Student: One glutamate stands out at this site, on a target helix ringed by the antibody's CDR-L1 loop. The target is a Bacteroidota demethylase, possibly a single domain of it.

Target sequence: MAEIIENKKEFKVIKMSNVEVCSVFGGFGICDSCNRNSDEGYYVAVLNLWYCERCYQSFLETATNYPEDGNIEEMNFQNVLKHLELLKQ

Starting antibody Fv: VH: QVQLVQSGAEVKKPGASVKVSCKASGYNITHHAIHWVRQAPGQGLEWMGRILAADDDTKYAPRLQDRVTMTRDTSTSTVYMELSSLRSEDTAVYYCARLILNFLSDDYWGQGTTVTVSS VL: DVVMTQSPLSLPVTLGQPASISCKSSQSLVYYYGNSRLNWFQQRPGQSPRRLIYEASNRDSGVPDRFSGSGSGTDFTLKISRVEAEDVGVYYCMQYLEKPYTFGQGTRLEIK

A model of the two together, with the target as the first chain:
């Protein structure tokens, strides 16, 4: 089940299974960073990308959270939350 | 099922410290912050701070930051709140909570821990 | 700190009648993308708080539809269309736009 994940850099992140990400975006649940299949992954709203665990941890280590990305990040995050809510109906 | 279970009631003298535990189950505690909120008798709620267990990141309310410390032990899925230099106005029920502050999930609160500070 | 002001502080209501609780913030609570960072909580006697409404107007799972939230920016309202006995308790608004998060003083709802 999809789960919002908090982190100290305050990126908006949703843990989503392969099935959930395919239901929201289509496709085959492939990490947008390394192009490998993954059963579980992390939707990174600021990027509008889905990463496997390893690529997500690398993103967290290296990325900077810029305030000017706030509007696009929140828009992406809310759109995915709405899709996930509709799928529960 | 997500569950937060707190340690039992405490009676303390002024100047002492108290450490309240909050054991989480039913989810991975590294995924969400645990917040601490207290409530003095007959009064409203006061946010004390929060801890992100994954990297031990803390934010404290400025009124309390000199006296409050939040820690975690991920191996036991437990977070702690310690309040030092206790005064009578620290008499309150202390809650831990997993607050997902605008999301699909419900919030989860501990049962509360009564701390009484009296001479 | 953002100051949250609730009114009334005491609200006696006859069973089956509507109730309305006001919450005002000392500054705008509008976040990116236009949503307001304001939650409503209910605390029944002897219990821990429970979230009722998130982002000013969204009802939590399992919350009866007689509860509704409205408002944006600085002025917010929680309404109960028909008060039931189980609604007795204290209601709090809370802002989470800026740390420290702050609560209103609480509104005690009682059946008269």

How do the two meet?

Tutor: That glutamate is Glu74. While CDR-L1 covers it, CDR-H3 reaches Leu81, and CDR-H1 and CDR-H2 follow the stretch from Glu3 to Lys8. Target residues have no prefix, H: and L: mark the heavy and light chains, and numbering is sequential along each chain. All structures and binding effects here are computed rather than measured.

Student: What does L:Asn35Ile do in the first step?

Tutor: The predicted effect is positive, and this becomes the running best. In CDR-L1, asparagine hydrogen-bonds to Glu74, whereas isoleucine rests against Glu74 and Gln78. Covering the carbon stems of these polar side chains may be worth more than a hydrogen bond that water could also supply.

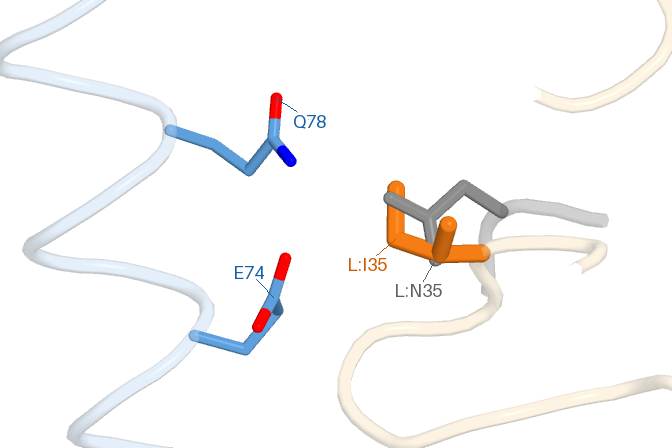
L:Asn35Ile beside Glu74 and Gln78, with the old side chain gray, the new one orange and target residues blue. Dashes in these pictures mark polar contacts in a single prediction; only those that persist from model to model count as bonds in the text.

Student: And L:Tyr32Thr, in the same loop?

Tutor: It is expected to reduce affinity sharply, so tyrosine stays. Tyrosine lies against Gly70 and Asn71 and hydrogen-bonds to the Pro67 backbone. Threonine is probably too short for that, but the variant cannot be placed reliably, so its contacts are unknown.

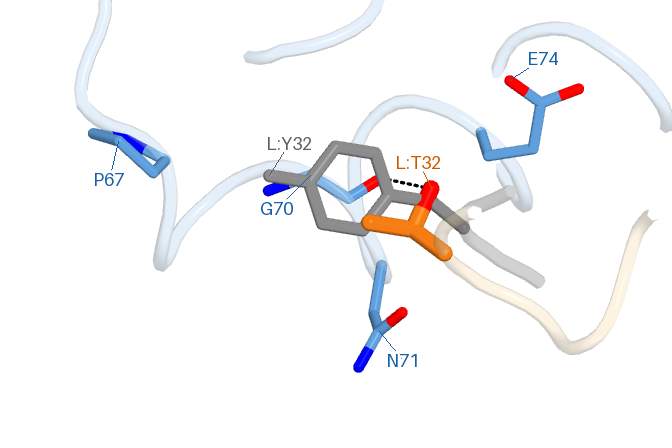
L:Tyr32Thr with Pro67, Gly70, Asn71 and Glu74.

Student: What about H:Ile100Gly + L:Tyr32Lys + L:Ile35Arg?

Tutor: The predicted effect is strongly negative, and none is kept. In CDR-H3, glycine gives up isoleucine's contact with Ile4. Lysine touches Gly70 and Glu74 but lacks tyrosine's bond to Pro67, while arginine retains only Gln78. CDR-H1 also loses hydrogen bonds to Glu3 and the Ile4 backbone. No single change can be blamed.

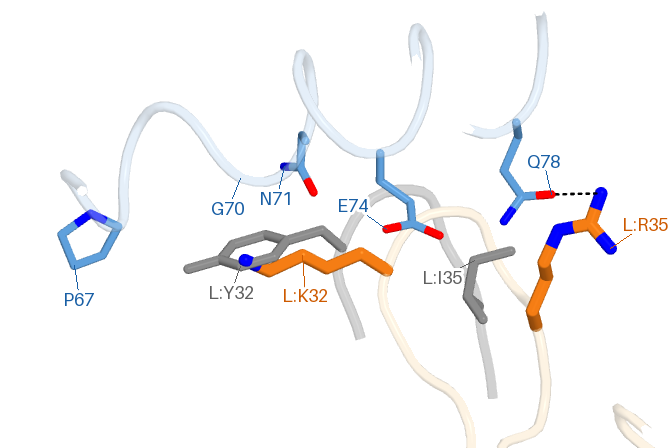
L:Tyr32Lys + L:Ile35Arg with Pro67, Gly70, Asn71, Glu74 and Gln78.

Student: How does L:Tyr31Ser fare?

Tutor: It is expected to reduce affinity greatly and is dropped. The ring leans on Glu74, while serine finds no lasting contact. Neighbouring loop residues lose their bonds to Pro67 and Asn71 and some packing on Gln78, although L:Arg37 gains a salt bridge to Glu74. The ring may therefore help position the whole loop.

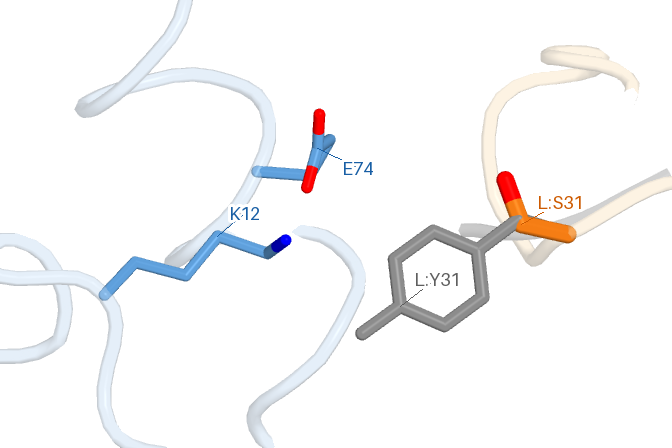
L:Tyr31Ser with Lys12 and Glu74.

Student: What happens with L:Tyr32Ser?

Tutor: The predicted effect is strongly negative, so tyrosine remains. As with threonine, the modelled complex is too uncertain to read. Together they suggest that a small hydroxyl side chain cannot replace a ring lying across Gly70 and Asn71.

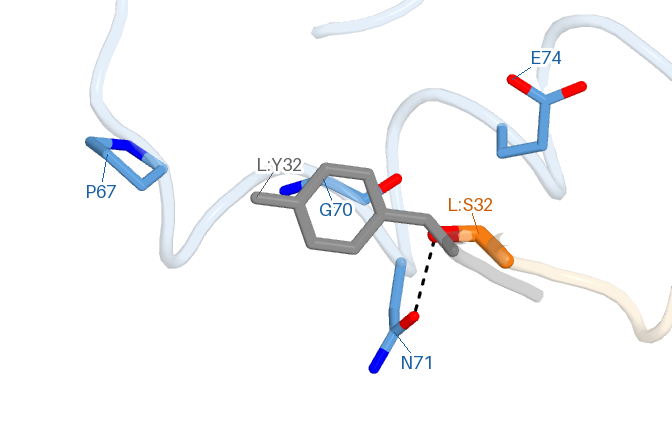
L:Tyr32Ser with Pro67, Gly70, Asn71 and Glu74.

Student: And H:Phe103Trp, in CDR-H3?

Tutor: This change is expected to enhance affinity and joins the running best. Phenylalanine touches Leu81 and Glu85, and tryptophan extends that to Leu84 and Lys88. The larger ring probably covers more of the helix's nonpolar surface. Nearby, H:Leu104 gains contact with Glu3, while H:Asn102 eases off Ile4.

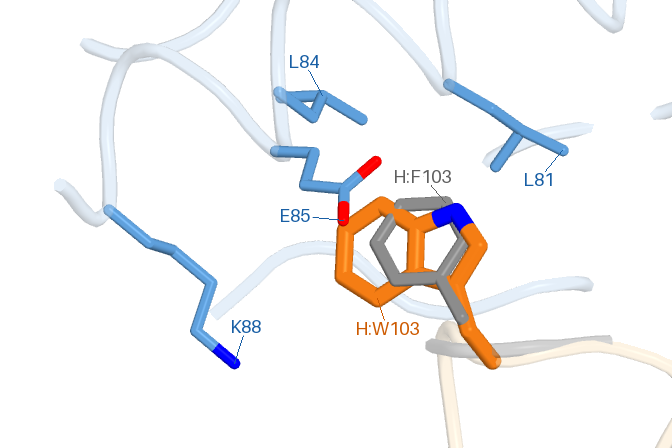
H:Phe103Trp with Leu81, Leu84, Glu85 and Lys88.

Student: What does L:Arg37Tyr do?

Tutor: Its predicted effect is negative, so arginine stays in CDR-L1. Arginine sits near the similarly charged Lys12, whereas tyrosine hydrogen-bonds to it, and L:Glu55 gains a bond to Gln78. That all looks favorable, so the contacts do not explain the result.

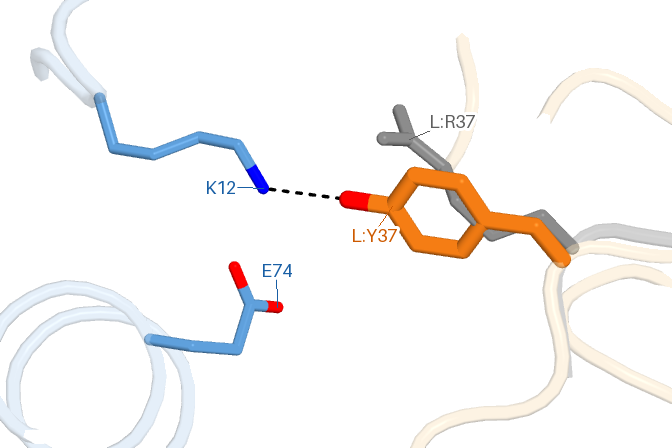
L:Arg37Tyr with Lys12 and Glu74.

Student: How about the step H:Asn102Ser + H:Ser105Asn + L:Tyr32Phe?

Tutor: The predicted effect is positive, and all three are carried forward. Unlike the serine it replaces, H:Asn105 settles against Glu3 and Ile4 and hydrogen-bonds to the Ile4 backbone. H:Ser102, like its predecessor, only grazes the target. L:Phe32 keeps Gly70 and Asn71 but gives up Glu74 and the Pro67 bond. H:Leu101 also gains Ile4, while H:Trp103 leaves Leu81. The new backbone bond plausibly helps, but this step cannot separate the contributions.

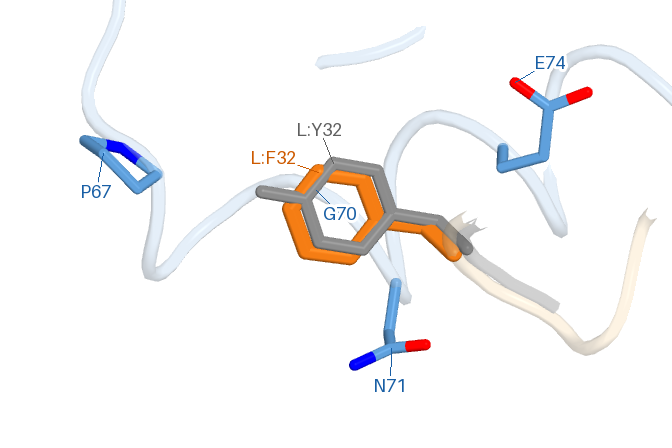
L:Tyr32Phe with Pro67, Gly70, Asn71 and Glu74.

Student: What follows from H:Ser102His?

Tutor: It is expected to reduce affinity, and serine is retained. Histidine presses on Ile4, which serine only brushes, but H:Leu101 loses Ile4 and Glu6. The added bulk may gain its contact at a neighbour's expense.

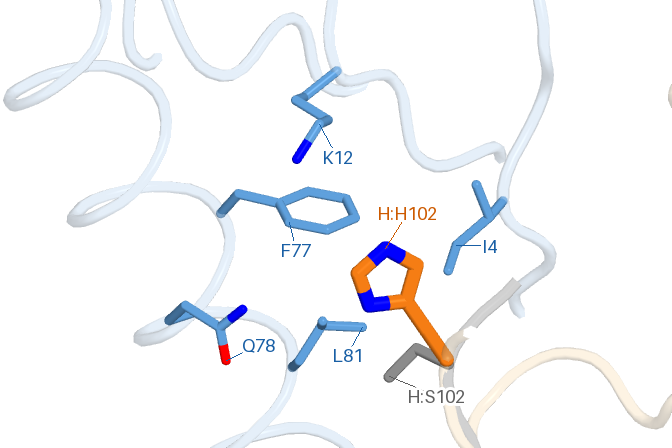
H:Ser102His with Ile4, Lys12, Phe77, Gln78 and Leu81.

Student: And H:Asn105Lys?

Tutor: Here the predicted effect is strongly negative, so asparagine stays. Lysine merely skims Glu3, losing the packing and the backbone bond at Ile4. A short amide seems to fit this spot better than a long, positive side chain, even with a glutamate nearby.

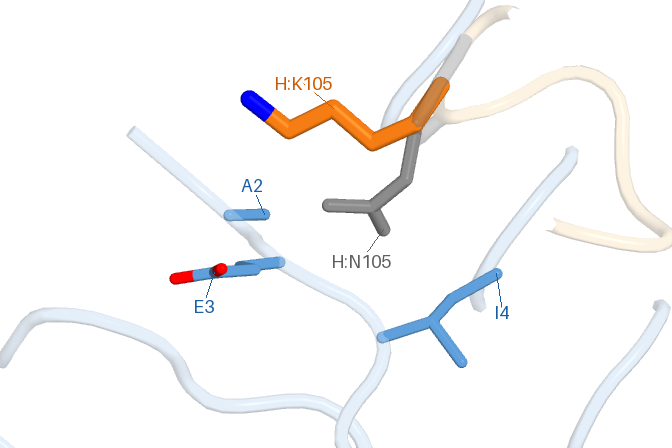
H:Asn105Lys with Ala2, Glu3 and Ile4.

Student: What does the reversal L:Ile35Asn do?

Tutor: It is expected to reduce affinity substantially and is discarded. The hydrogen bond to Glu74 returns in place of packing against Glu74 and Gln78, and H:Leu101 loses Ile4 and Glu6. This agrees with the first step: nonpolar cover appears preferable here.

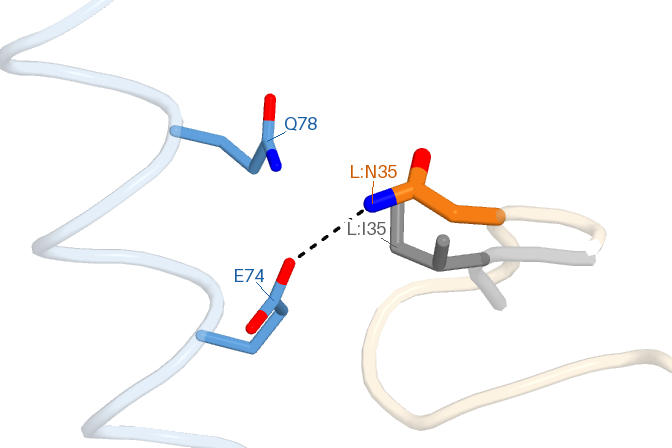
L:Ile35Asn with Glu74 and Gln78.

Student: How does H:His31Glu fare in CDR-H1?

Tutor: The predicted effect is negative, leaving histidine in place. Glutamate keeps the Ile5 contact and the backbone pairing with Glu6, and adds a salt bridge to Lys15. However, it replaces a hydrogen bond to Glu3 with a like charge, and H:His32 loses its bond to the Ile4 backbone. Those costs probably outweigh the bridge.

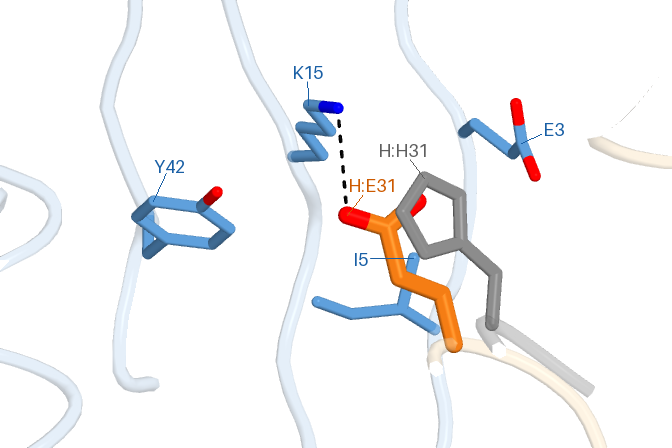
H:His31Glu with Glu3, Ile5, Lys15 and Tyr42.

Student: What about L:Tyr33Asn, in CDR-L1?

Tutor: A large negative effect is predicted, so tyrosine is kept. Its ring spans Glu74, Met75 and Gln78, and its backbone bonds to Asn71. Asparagine touches and hydrogen-bonds to Glu74 alone, apparently a poor exchange for broad coverage of the helix.

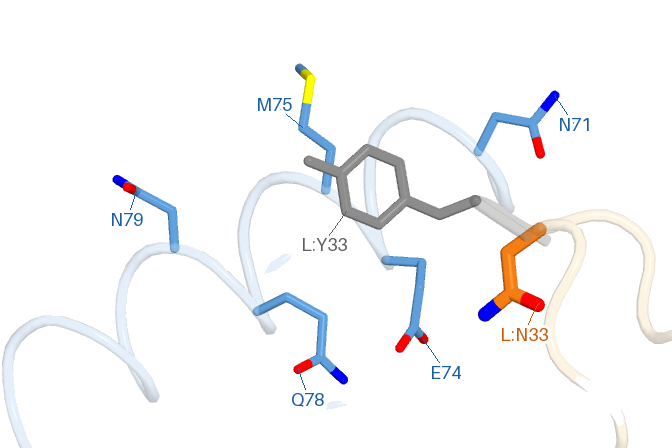
L:Tyr33Asn with Asn71, Glu74, Met75, Gln78 and Asn79.

Student: And H:His31Glu + H:Trp103Asp + L:Phe32Tyr?

Tutor: Together they are expected to reduce affinity greatly, and the running best stands. Tyrosine regains Glu74 and the Pro67 bond. H:Glu31 bridges to Lys15 but sits near Glu3, which now pairs with H:Arg98. H:Asp103 loses tryptophan's packing and lies near Glu85. Repulsion and lost packing are plausible causes, though their shares are unknown.

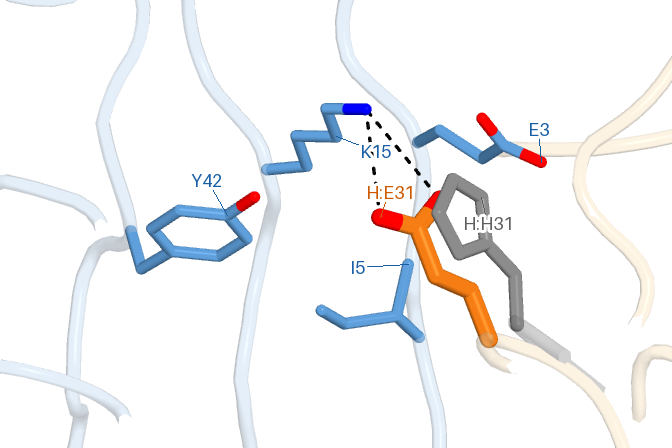
H:His31Glu with Glu3, Ile5, Lys15 and Tyr42.

Student: What does L:Phe32Arg do?

Tutor: The predicted effect is strongly negative, so phenylalanine stays. Arginine keeps Gly70, reaches Glu74 and forms a salt bridge with Glu73, but leaves Asn71. CDR-H3 contacts around Ile4 also shift. As the other variants here suggest, a flat ring seems to matter more than a complementary charge.

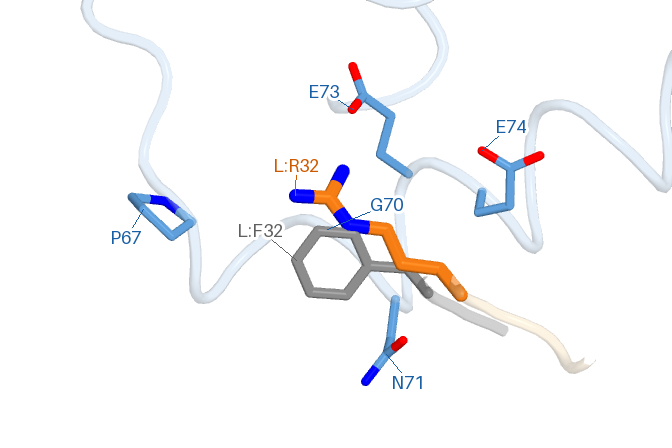
L:Phe32Arg with Pro67, Gly70, Asn71, Glu73 and Glu74.

Student: What about H:Trp103Asp alone?

Tutor: It is expected to reduce affinity and is not adopted. Tryptophan covers Leu84, Glu85 and Lys88, whereas aspartate hardly reaches Leu81. H:Leu101 and H:Asn105 also lose packing against Ile4. A small acid probably cannot replace a broad nonpolar face.

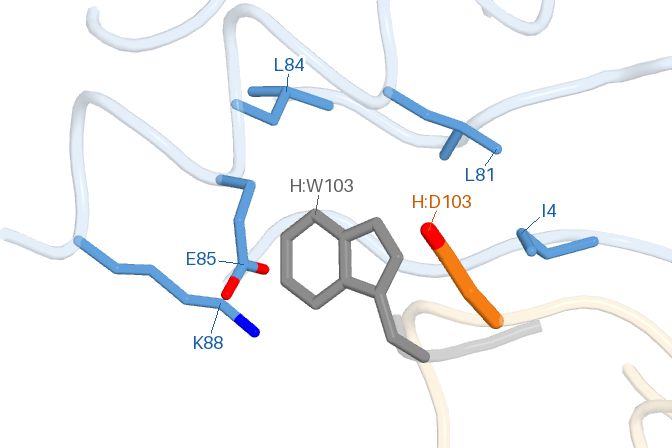
H:Trp103Asp with Ile4, Leu81, Leu84, Glu85 and Lys88.

Student: How does L:Glu55Arg fare in CDR-L2?

Tutor: Its predicted effect is strongly negative, and glutamate remains. Arginine removes a like charge near Glu74 and hydrogen-bonds to Gln78, which should help. CDR-H3 does lose some packing on Ile4 and Glu6, but the contacts at the changed position do not account for the outcome.

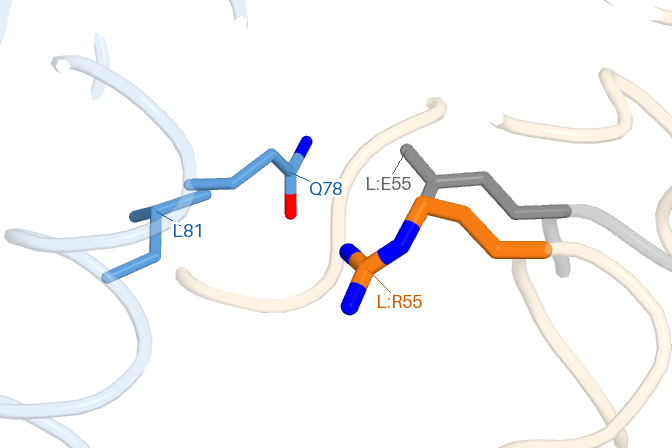
L:Glu55Arg with Gln78 and Leu81.

Student: And L:Ile35Met?

Tutor: This change is expected to reduce affinity, so isoleucine stays. Both side chains lie against Glu74 and Gln78, and L:Glu55 is no longer close to Glu74, so the contacts offer no clear reason. Isoleucine's stiffer, branched shape may fit better.

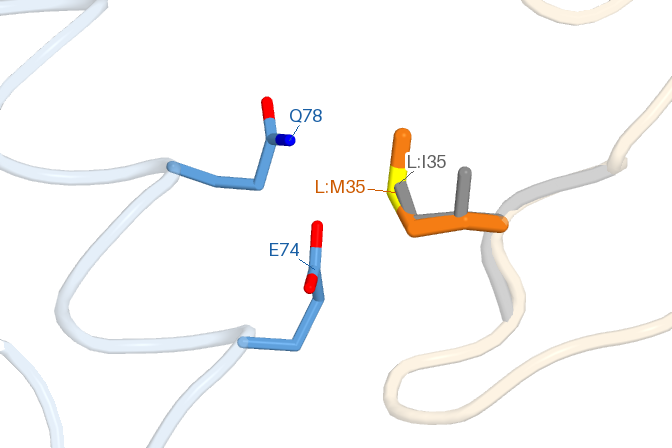
L:Ile35Met with Glu74 and Gln78.

Student: Which design is best overall?

Tutor: The one carrying H:Asn102Ser + H:Phe103Trp + H:Ser105Asn + L:Tyr32Phe + L:Asn35Ile. Relative to the start, the predicted effect is strongly positive, and the interface is modelled with confidence.

Final sequence: VH: QVQLVQSGAEVKKPGASVKVSCKASGYNITHHAIHWVRQAPGQGLEWMGRILAADDDTKYAPRLQDRVTMTRDTSTSTVYMELSSLRSEDTAVYYCARLILSWLNDDYWGQGTTVTVSS VL: DVVMTQSPLSLPVTLGQPASISCKSSQSLVYFYGISRLNWFQQRPGQSPRRLIYEASNRDSGVPDRFSGSGSGTDFTLKISRVEAEDVGVYYCMQYLEKPYTFGQGTRLEIK

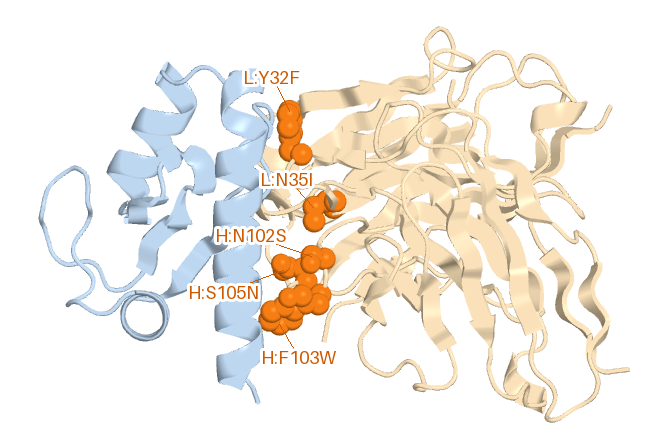
The whole final complex, with the target pale blue, the binder pale orange and side chains that differ from the start as orange spheres.

Student: So what does this target want from a binder?

Tutor: The predictions favor aromatic and nonpolar cover along its helical face, even over polar residues. Around Glu74, that means L:Tyr31, L:Tyr33, a ring such as L:Phe32 over Gly70 and Asn71, and the branched L:Ile35. Farther along, they favor the large H:Trp103 over Leu84, Glu85 and Lys88.

Near the target's N-terminus, they favor well-placed hydrogen bonds, from H:His31 to Glu3 and from H:Asn105 to the Ile4 backbone, with a small H:Ser102 beside the packing of H:Leu101 and H:Leu104.

They disfavor shrinking the rings, trading packing for a lone polar bond, or adding a charge simply because an opposite one is near. Even L:Arg37 and L:Glu55, each close to a like charge, are predicted to serve better than the replacements tried.